The target is a bacterial helix-turn-helix transcriptional regulator: MTTNKTVAKGIRDLEDLDAVFEALAHRSRRTILSILLIRGGAMTSRDIADRFSCAWATTSRHLGVLKNAGLVSVELDGREHIYRLNRDRLVTVAGGWIDRFRS

The starting nanobody, numbered sequentially along its chain: QVQLQESGGGLVQAGGSLRLSCAASERTLKTYSVGWFRQGPGKEREFAAAISATDGTTYYADSVKGRFTISRDNDKNTVYLQMNSLKPDDTAVYYCAAVRGLFFGSVEEPSEYKYWGQGTQVTVSS

A model of the two together, with the target as the first chain:
């Protein structure tokens, strides 16, 4: 913890930005987010895996990176895991950084 | 563009309370960090309180800590500043300010905030 938490806020925010941009720096992860968006914001893990034609371990790793960056959340609904897009976080963090550059 | 409007100012006796509101009618404040600044007669504008959009953290100037509470109601698209135990020194024009999400440095720095309201007068009499 730094000596002044209000000054440290910019450091923490830029660390959040780093995590979000790293998560976005893979085509599969951007595709997952895009599909979640057009499907109404939520999909089961099976629905996601079916669209990727790859081993669940690979899809699960991408979902883990997205979850750790806060861009998706997961909840159990019955026996299925539901992944939900956190579009507000994407807009707040990445969009907030981009908005600083607008006139 | 974000247009901010403050309300809730007025005249109050020392020891009293007021709640200020900051609203935006055309765009949600949910993804915006919001700060309250104040400028007393003959004084420079100073930071009072802020709430971060990235993590919900609240910040207060030492002069108001314990007396003021900033909060957000996303359903009403409004940020509030609850001001209790008011003192004559709290007399000022209070400004709401906003920036999307991120701070580059300190929440207390006015240059961090892109959009500003017109201000609402708070007067605390002895």
């Amino acid at each position: 913890m730094t000596t002044n938490k209000t000054v440290a806020k910019g450091i923490r925010d830029l660390e959040d930005l780093d995590a979000v941009f790293e998560a976005l720096a893979h085509r599969s992860r951007r595709t997952i987010l895009s599909i979640l968006l057009i499907r109404g914001g939520a999909m089961t893990s099976r629905d996601i895996a079916d669209r990727f034609s790859c081993a669940w371990a690979t899809t699960s790793r991408h979902l883990g990176v997205l979850k750790n960056a806060g861009l998706v959340s997961v909840e159990l609904d019955g026996r299925e895991h539901i992944y939900r897009l956190n579009r507000d976080r994407l807009v707040t963090v990445a969009g907030g950084w981009i908005d600083r550059f607008r006139s | 563009q974000v247009q901010l409007q403050e309300s809730g100012g007025g005249l109050v006796q020392a020891g009293g309370s007021l709640r200020l509101s900051c609203a935006a009618s055309e765009r949600t404040l949910k993804t915006y960090s919001v700060g309250w600044f104040r400028q007393g007669p003959g004084k420079e504008r100073e930071f009072a309180a802020a709430i971060s959009a990235t993590d919900g953290t609240t910040y207060y100037a030492d002069s108001v800590k314990g007396r003021f509470t900033i909060s957000r109601d996303n359903d009403k698209n409004t940020v509030y500043l609850q001001m209790n135990s008011l003192k004559p020194d709290d007399t000022a024009v209070y400004y709401c300010a906003a920036v999307r999400g991120l701070f580059f440095g300190s929440v207390e720095e006015p240059s961090e905030y892109k959009y500003w309201g017109q201000g609402t007068q708070v007067t605390v009499s002895s």

All structures and outcomes here are computed, and none has been confirmed by experiment.

The first candidate is p.Thr54Met + p.Val99Thr. In CDR2, Thr54 hydrogen-bonds to target Lys9 and Asp13, while Val99 in CDR3 rests against target Arg100. Affinity is estimated to be far below that of the starting design, our incumbent. No reliable pose emerges, so lost hydrogen bonds and a more polar residue at 99 are only suspects.

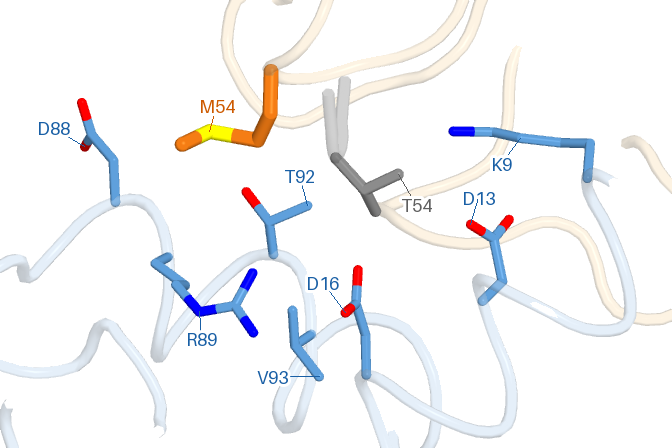
p.Thr54Met near target Lys9, Asp13 and Thr92, with the old side chain gray, the new one orange and target residues blue. In every panel, a dashed line is a polar contact in that particular model; only those that persist from model to model count as bonds in the text.

Next comes p.Tyr59Met + p.Leu102Pro + p.Lys114Arg. Tyr59 lies against target Lys5 and Thr6 and hydrogen-bonds to Arg12. Leu102 nestles among target Asp13, Leu17, Val93 and Trp97, its backbone bonded to Arg100, and Lys114 bonds to the backbone of target Asp99 and Arg102. Predicted binding deteriorates sharply. The pose is uncertain, though methionine cannot replace the tyrosine hydroxyl.

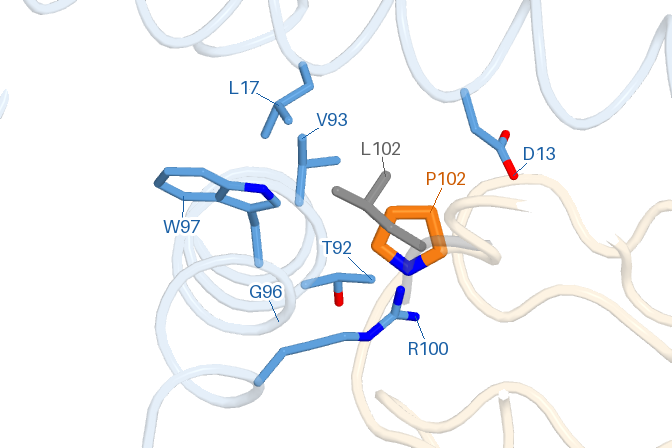
p.Leu102Pro beside target Leu17, Val93 and Trp97.

With p.Thr54Leu + p.Tyr59Met, both mutations replace CDR2 residues that hydrogen-bond to target Lys9, Arg12 or Asp13. The pair is a predicted setback. There is no trustworthy pose, but losing both hydroxyls beside these charges may be costly.

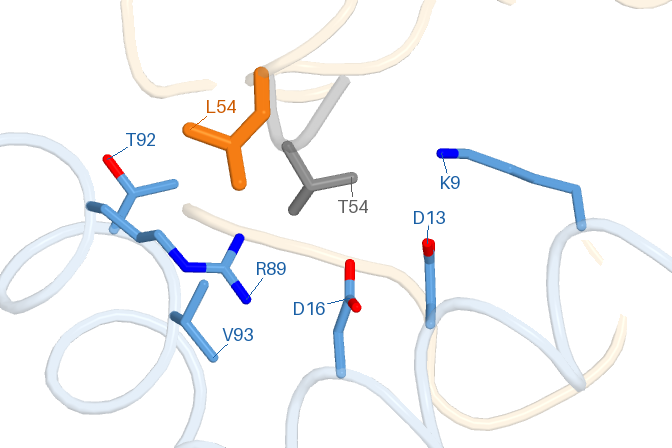
p.Thr54Leu near target Lys9, Asp13 and Asp16.

The candidate p.Val107Leu + p.Glu108Thr alters CDR3 residues that both touch target Thr6, with Val107 also reaching Lys9. Incorporating it is expected to reduce affinity. Without a dependable pose, I cannot separate added bulk from lost charge.

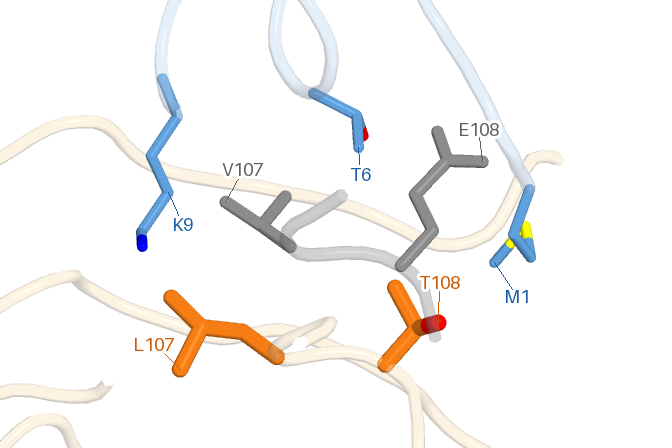
p.Val107Leu + p.Glu108Thr beside target Met1, Thr6 and Lys9.

In p.Lys30His + p.Thr54Tyr + p.Lys114Ser, CDR1's Lys30 forms a salt bridge with target Asp88, while Thr54 and Lys114 make the hydrogen bonds already described. Estimated affinity is far lower than the incumbent's. The placement is unresolved, but removing two lysines plausibly weakens both polar anchors.

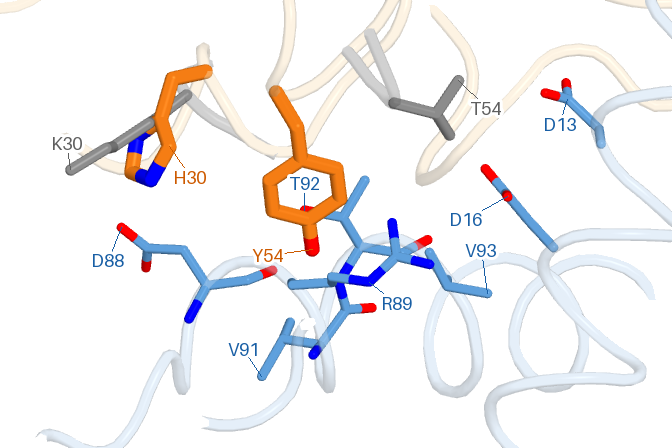
p.Thr54Tyr + p.Lys30His laid onto the earlier design's pose, near target Asp16, Asp88 and Thr92.

Now take p.Thr31Ile + p.Gly101Ser + p.Leu102Phe. Thr31 sits against target Thr92, Gly101 grazes Asp13 and Thr92, and Leu102 occupies the hydrophobic patch by target Trp97. Modelled binding deteriorates, with no convincing pose. Every replacement is larger, so crowding is possible.

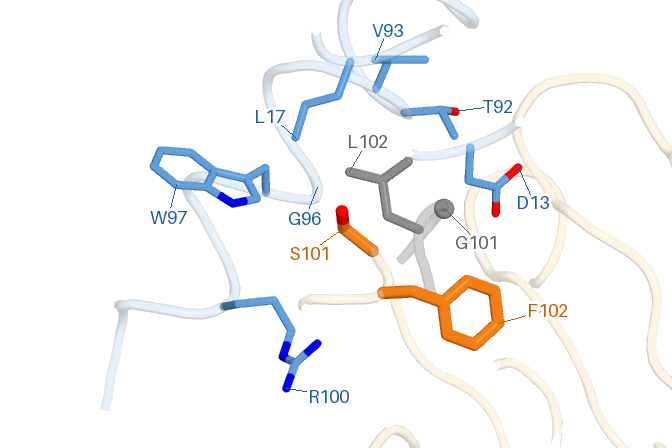
p.Leu102Phe + p.Gly101Ser near target Asp13, Thr92 and Trp97.

The next candidate is p.Arg100His + p.Ser106Leu. The binder's Arg100 lies along target Val91, Gly96 and Asp99, and Ser106 only brushes target Thr6 and Val7. This is a predicted improvement and becomes the incumbent. His100 covers target Gly95, Gly96 and Asp99, Leu106 makes no persistent contact, and Tyr59 leaves target Thr6. A compact ring may suit the flat surface that glycines leave on a helix, although neither mutation is tested alone.

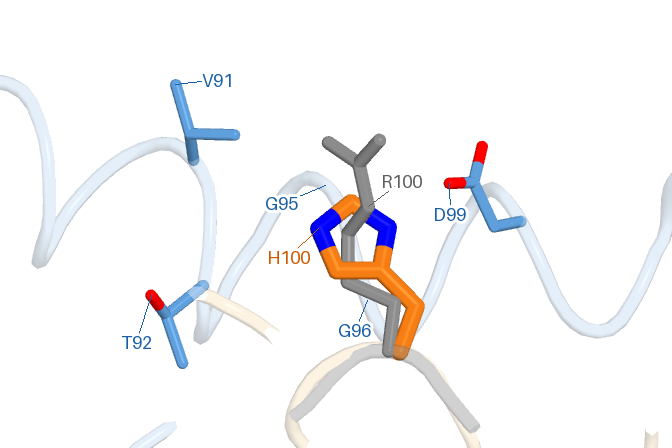
p.Arg100His beside target Gly95, Gly96 and Asp99.

On that background comes p.Thr31Ala + p.Phe103Val + p.Lys114Asn. Thr31 now touches target Asp88 and Thr92, Phe103 leans on target Lys9 with a backbone bond to Asp13, and Lys114 bonds to target Arg102's backbone. These mutations are expected to reduce affinity greatly. No pose is credible, but all three side chains shrink and may lose their reach.

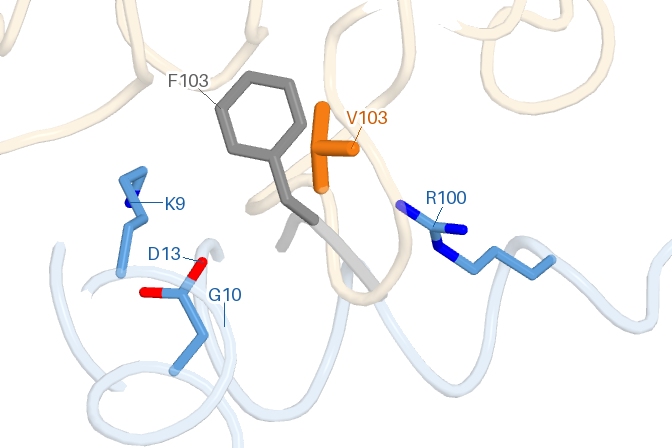
p.Phe103Val near target Lys9, Gly10 and Asp13.

In p.Lys30Glu + p.Val99Phe + p.Phe104Met, Lys30 pairs with target Asp88, Val99 meets target Arg100, and Phe104 fits against target Leu14, Trp97 and Arg100. Affinity is estimated to fall far below the incumbent's. The pose is unsettled; likely liabilities are an acid facing Asp88 and the missing ring at 104.

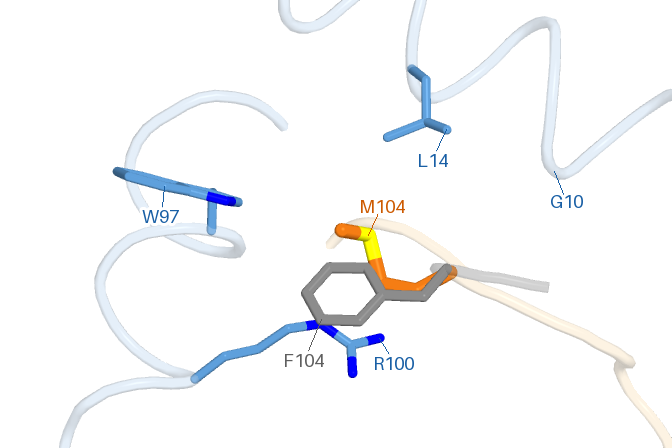
p.Phe104Met beside target Leu14, Trp97 and Arg100.

The pair p.Thr31Ser + p.Leu102Met changes the residues against target Asp88 and Thr92 and in the Leu17, Val93 and Trp97 patch. Predicted binding deteriorates severely. No firm pose is available to explain why such conservative changes cost so much.

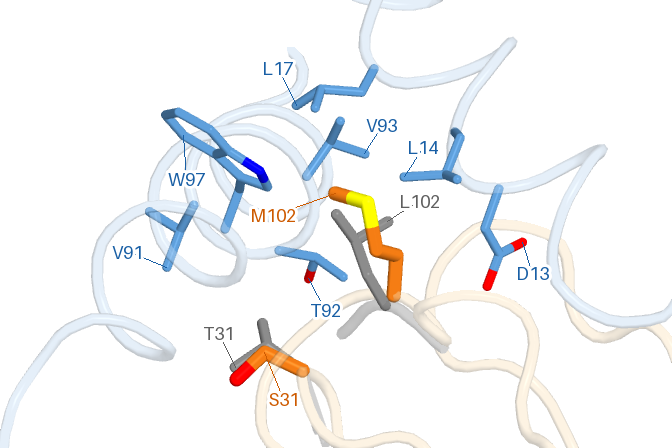
p.Leu102Met + p.Thr31Ser near target Leu17, Thr92 and Trp97.

Next is p.Tyr59Arg + p.Gly105Ser. Tyr59 now contacts target Lys9 and bonds to Arg12, and Gly105 makes a backbone-to-backbone hydrogen bond with target Gly10. The candidate is a major predicted setback, without a reliable pose. Arginine would face positive charges, and so close a backbone approach may leave no room for serine.

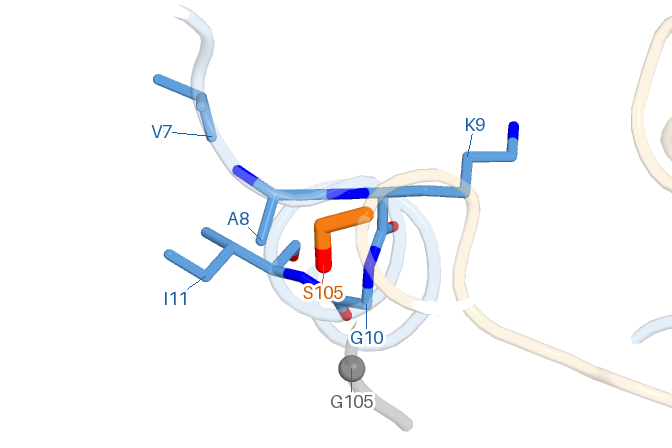
p.Gly105Ser laid onto the earlier design's pose, near target Lys9, Gly10 and Ile11.

With p.Tyr59Asp + p.Phe104Ile + p.Gly105Ala, those two positions change along with the ring against target Trp97. Incorporating them is expected to cut affinity heavily, and the pose is again uncertain. Since neither charge has worked at 59, the lost aromatic rings or any side chain at 105 may matter more.

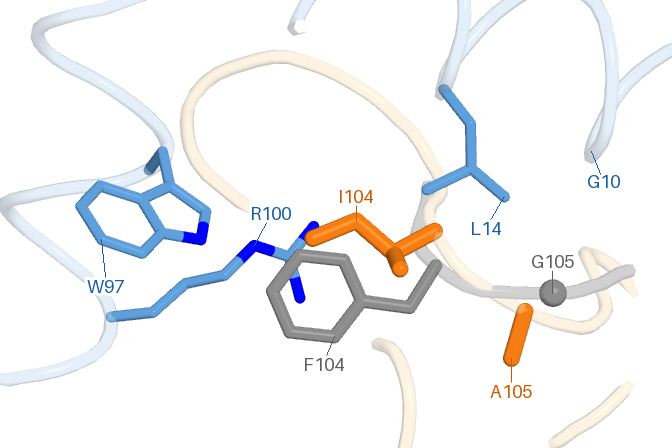
p.Phe104Ile + p.Gly105Ala beside target Gly10, Leu14 and Trp97.

Then comes p.Ser52Asp + p.Leu102Pro + p.Lys114Arg. Ser52 hydrogen-bonds to target Lys9, Leu102 sits in the hydrophobic patch, and Lys114 reaches target Arg102's backbone. Estimated affinity is higher than the incumbent's, and all three mutations carry forward.

Asp52 forms a salt bridge with target Lys9, despite the like charge of Asp13 nearby. Pro102 lies on target Asp13 and Thr92 and keeps the backbone bond to Arg100. Arg114 rests on target Arg102 and bonds to its backbone and that of Ser103. Thr31 and His100 pick up target Val91, Thr54 loses Asp13, and Tyr59 trades Lys9 and Arg12 for Thr6. The new ion pair may outweigh the losses. Pro102 and Arg114 fared badly alongside Met59 in the starting design, so context evidently matters.

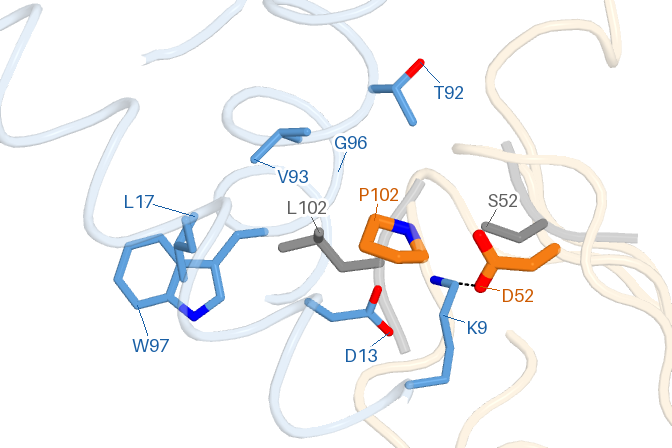
p.Leu102Pro + p.Ser52Asp near target Lys9, Asp13 and Thr92.

The candidate p.Ala53Leu + p.Thr57Gln + p.Glu108Lys works at the margins. Ala53 skims target Thr92, Thr57 skims Lys5, Lys9 and Arg12, and Glu108 now touches target Met1. Modelled binding deteriorates steeply. With no secure pose, I can only suspect extra bulk in CDR2 or the charge reversal.

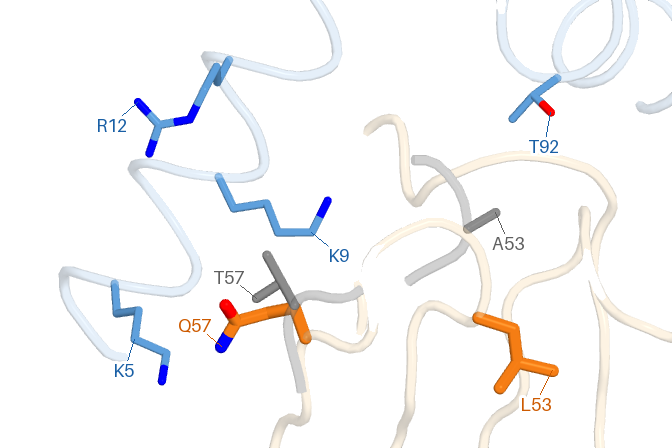
p.Thr57Gln + p.Ala53Leu near target Lys5, Lys9, Arg12 and Thr92.

In p.Tyr59Pro + p.Phe103Gly + p.Phe104Met, three aromatics are replaced. Tyr59 rests on target Thr6, and Phe103 now hardly meets the target. Phe104 holds the backbone bond to target Asp13 and contacts Asp13, Leu14, Leu17, Trp97 and Arg100. This is a large predicted setback. Met104 keeps Asp13 and Leu14 but loses the rest, Pro59 scarcely reaches Thr6, and Gly103 stays peripheral. Thr58's backbone bond to target Lys5 and the Val91 contacts also go. Methionine probably cannot match the ring's broad face.

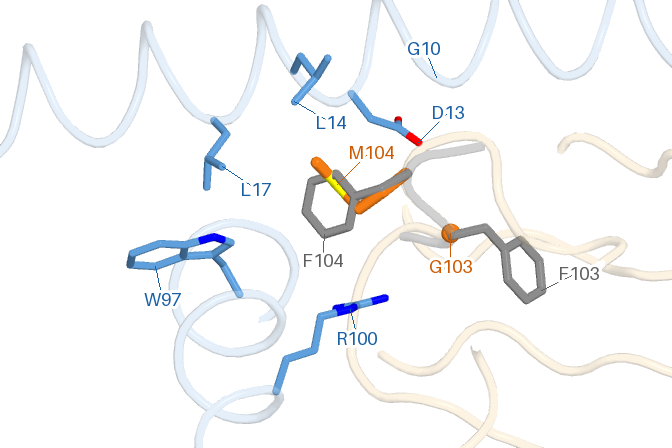
p.Phe104Met + p.Phe103Gly near target Asp13, Leu17, Trp97 and Arg100.

The pair p.Thr54Leu + p.Tyr59Met returns on the current incumbent, where Thr54 bonds only to target Lys9 and Tyr59 touches Thr6. It is expected to reduce affinity substantially. Leu54 settles against target Asp16, Thr92 and Val93, Met59 retains Thr6, and Thr57 gains Lys9. Lys30 no longer packs against target Asp88 and the Val91 contacts vanish, but these shifts do not clearly explain so large a drop.

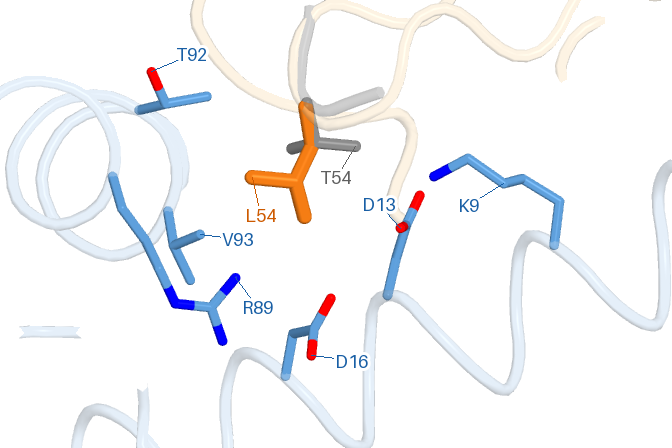
p.Thr54Leu beside target Asp16, Thr92 and Val93.

Next, p.Thr54Leu + p.Glu112Asp replaces the same Lys9-bonded threonine, together with Glu112, which began salt-bridged to target Arg100 but now has no lasting contact. Affinity is estimated to exceed the incumbent's, and both mutations are kept. Leu54 again meets target Asp16, Thr92 and Val93, while Asp112 stays clear. Thr31 and His100 lose target Val91, and Phe104 loses Leu14. Leucine's nonpolar packing may repay the lost hydrogen bond. Its contacts match the previous candidate's, which points to Met59 as the problem there, though Asp112 could help indirectly.

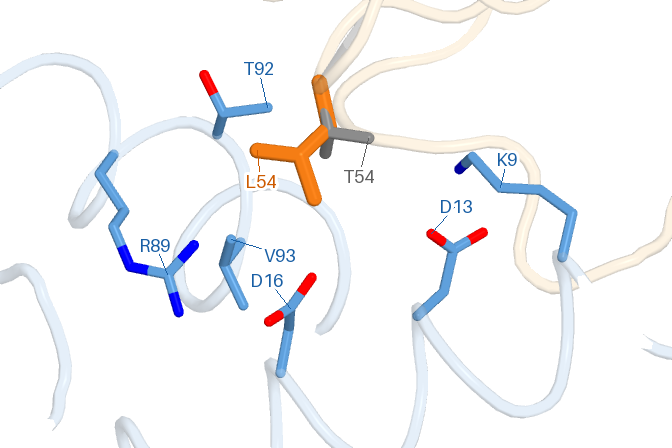
p.Thr54Leu near target Lys9, Asp16, Thr92 and Val93.

That candidate is the best overall, with a confidently modelled interface and far better predicted binding than the start. It carries p.Ser52Asp + p.Thr54Leu + p.Arg100His + p.Leu102Pro + p.Ser106Leu + p.Glu112Asp + p.Lys114Arg.

Its sequence is: QVQLQESGGGLVQAGGSLRLSCAASERTLKTYSVGWFRQGPGKEREFAAAIDALDGTTYYADSVKGRFTISRDNDKNTVYLQMNSLKPDDTAVYYCAAVHGPFFGLVEEPSDYRYWGQGTQVTVSS

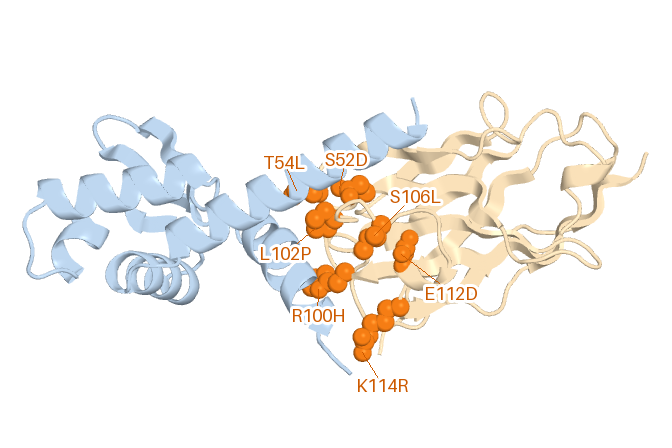
The final complex, with the target pale blue, the binder pale orange and side chains that differ from the start as orange spheres.

For this target, the predictions favor acids at binder positions 52 and 55 around target Lys9, and a lysine at 30 opposite target Asp88. They favor leucine at 54 against target Thr92 and Val93, with tyrosine retained at 59. In CDR3, the preferred arrangement sets Val99 against target Arg100, a compact His100 over target Gly95, Gly96 and Asp99, and Pro102 by target Asp13 and Thr92. The ring of Phe104 spans target Leu17, Trp97 and Arg100, and Arg114 reaches the target's C-terminal backbone.

Avoid replacing the binder's Lys30, Thr31, Tyr59, Phe104 or Gly105, or shortening the side chain at 114. Every candidate that did so lost predicted affinity, though always with other mutations present.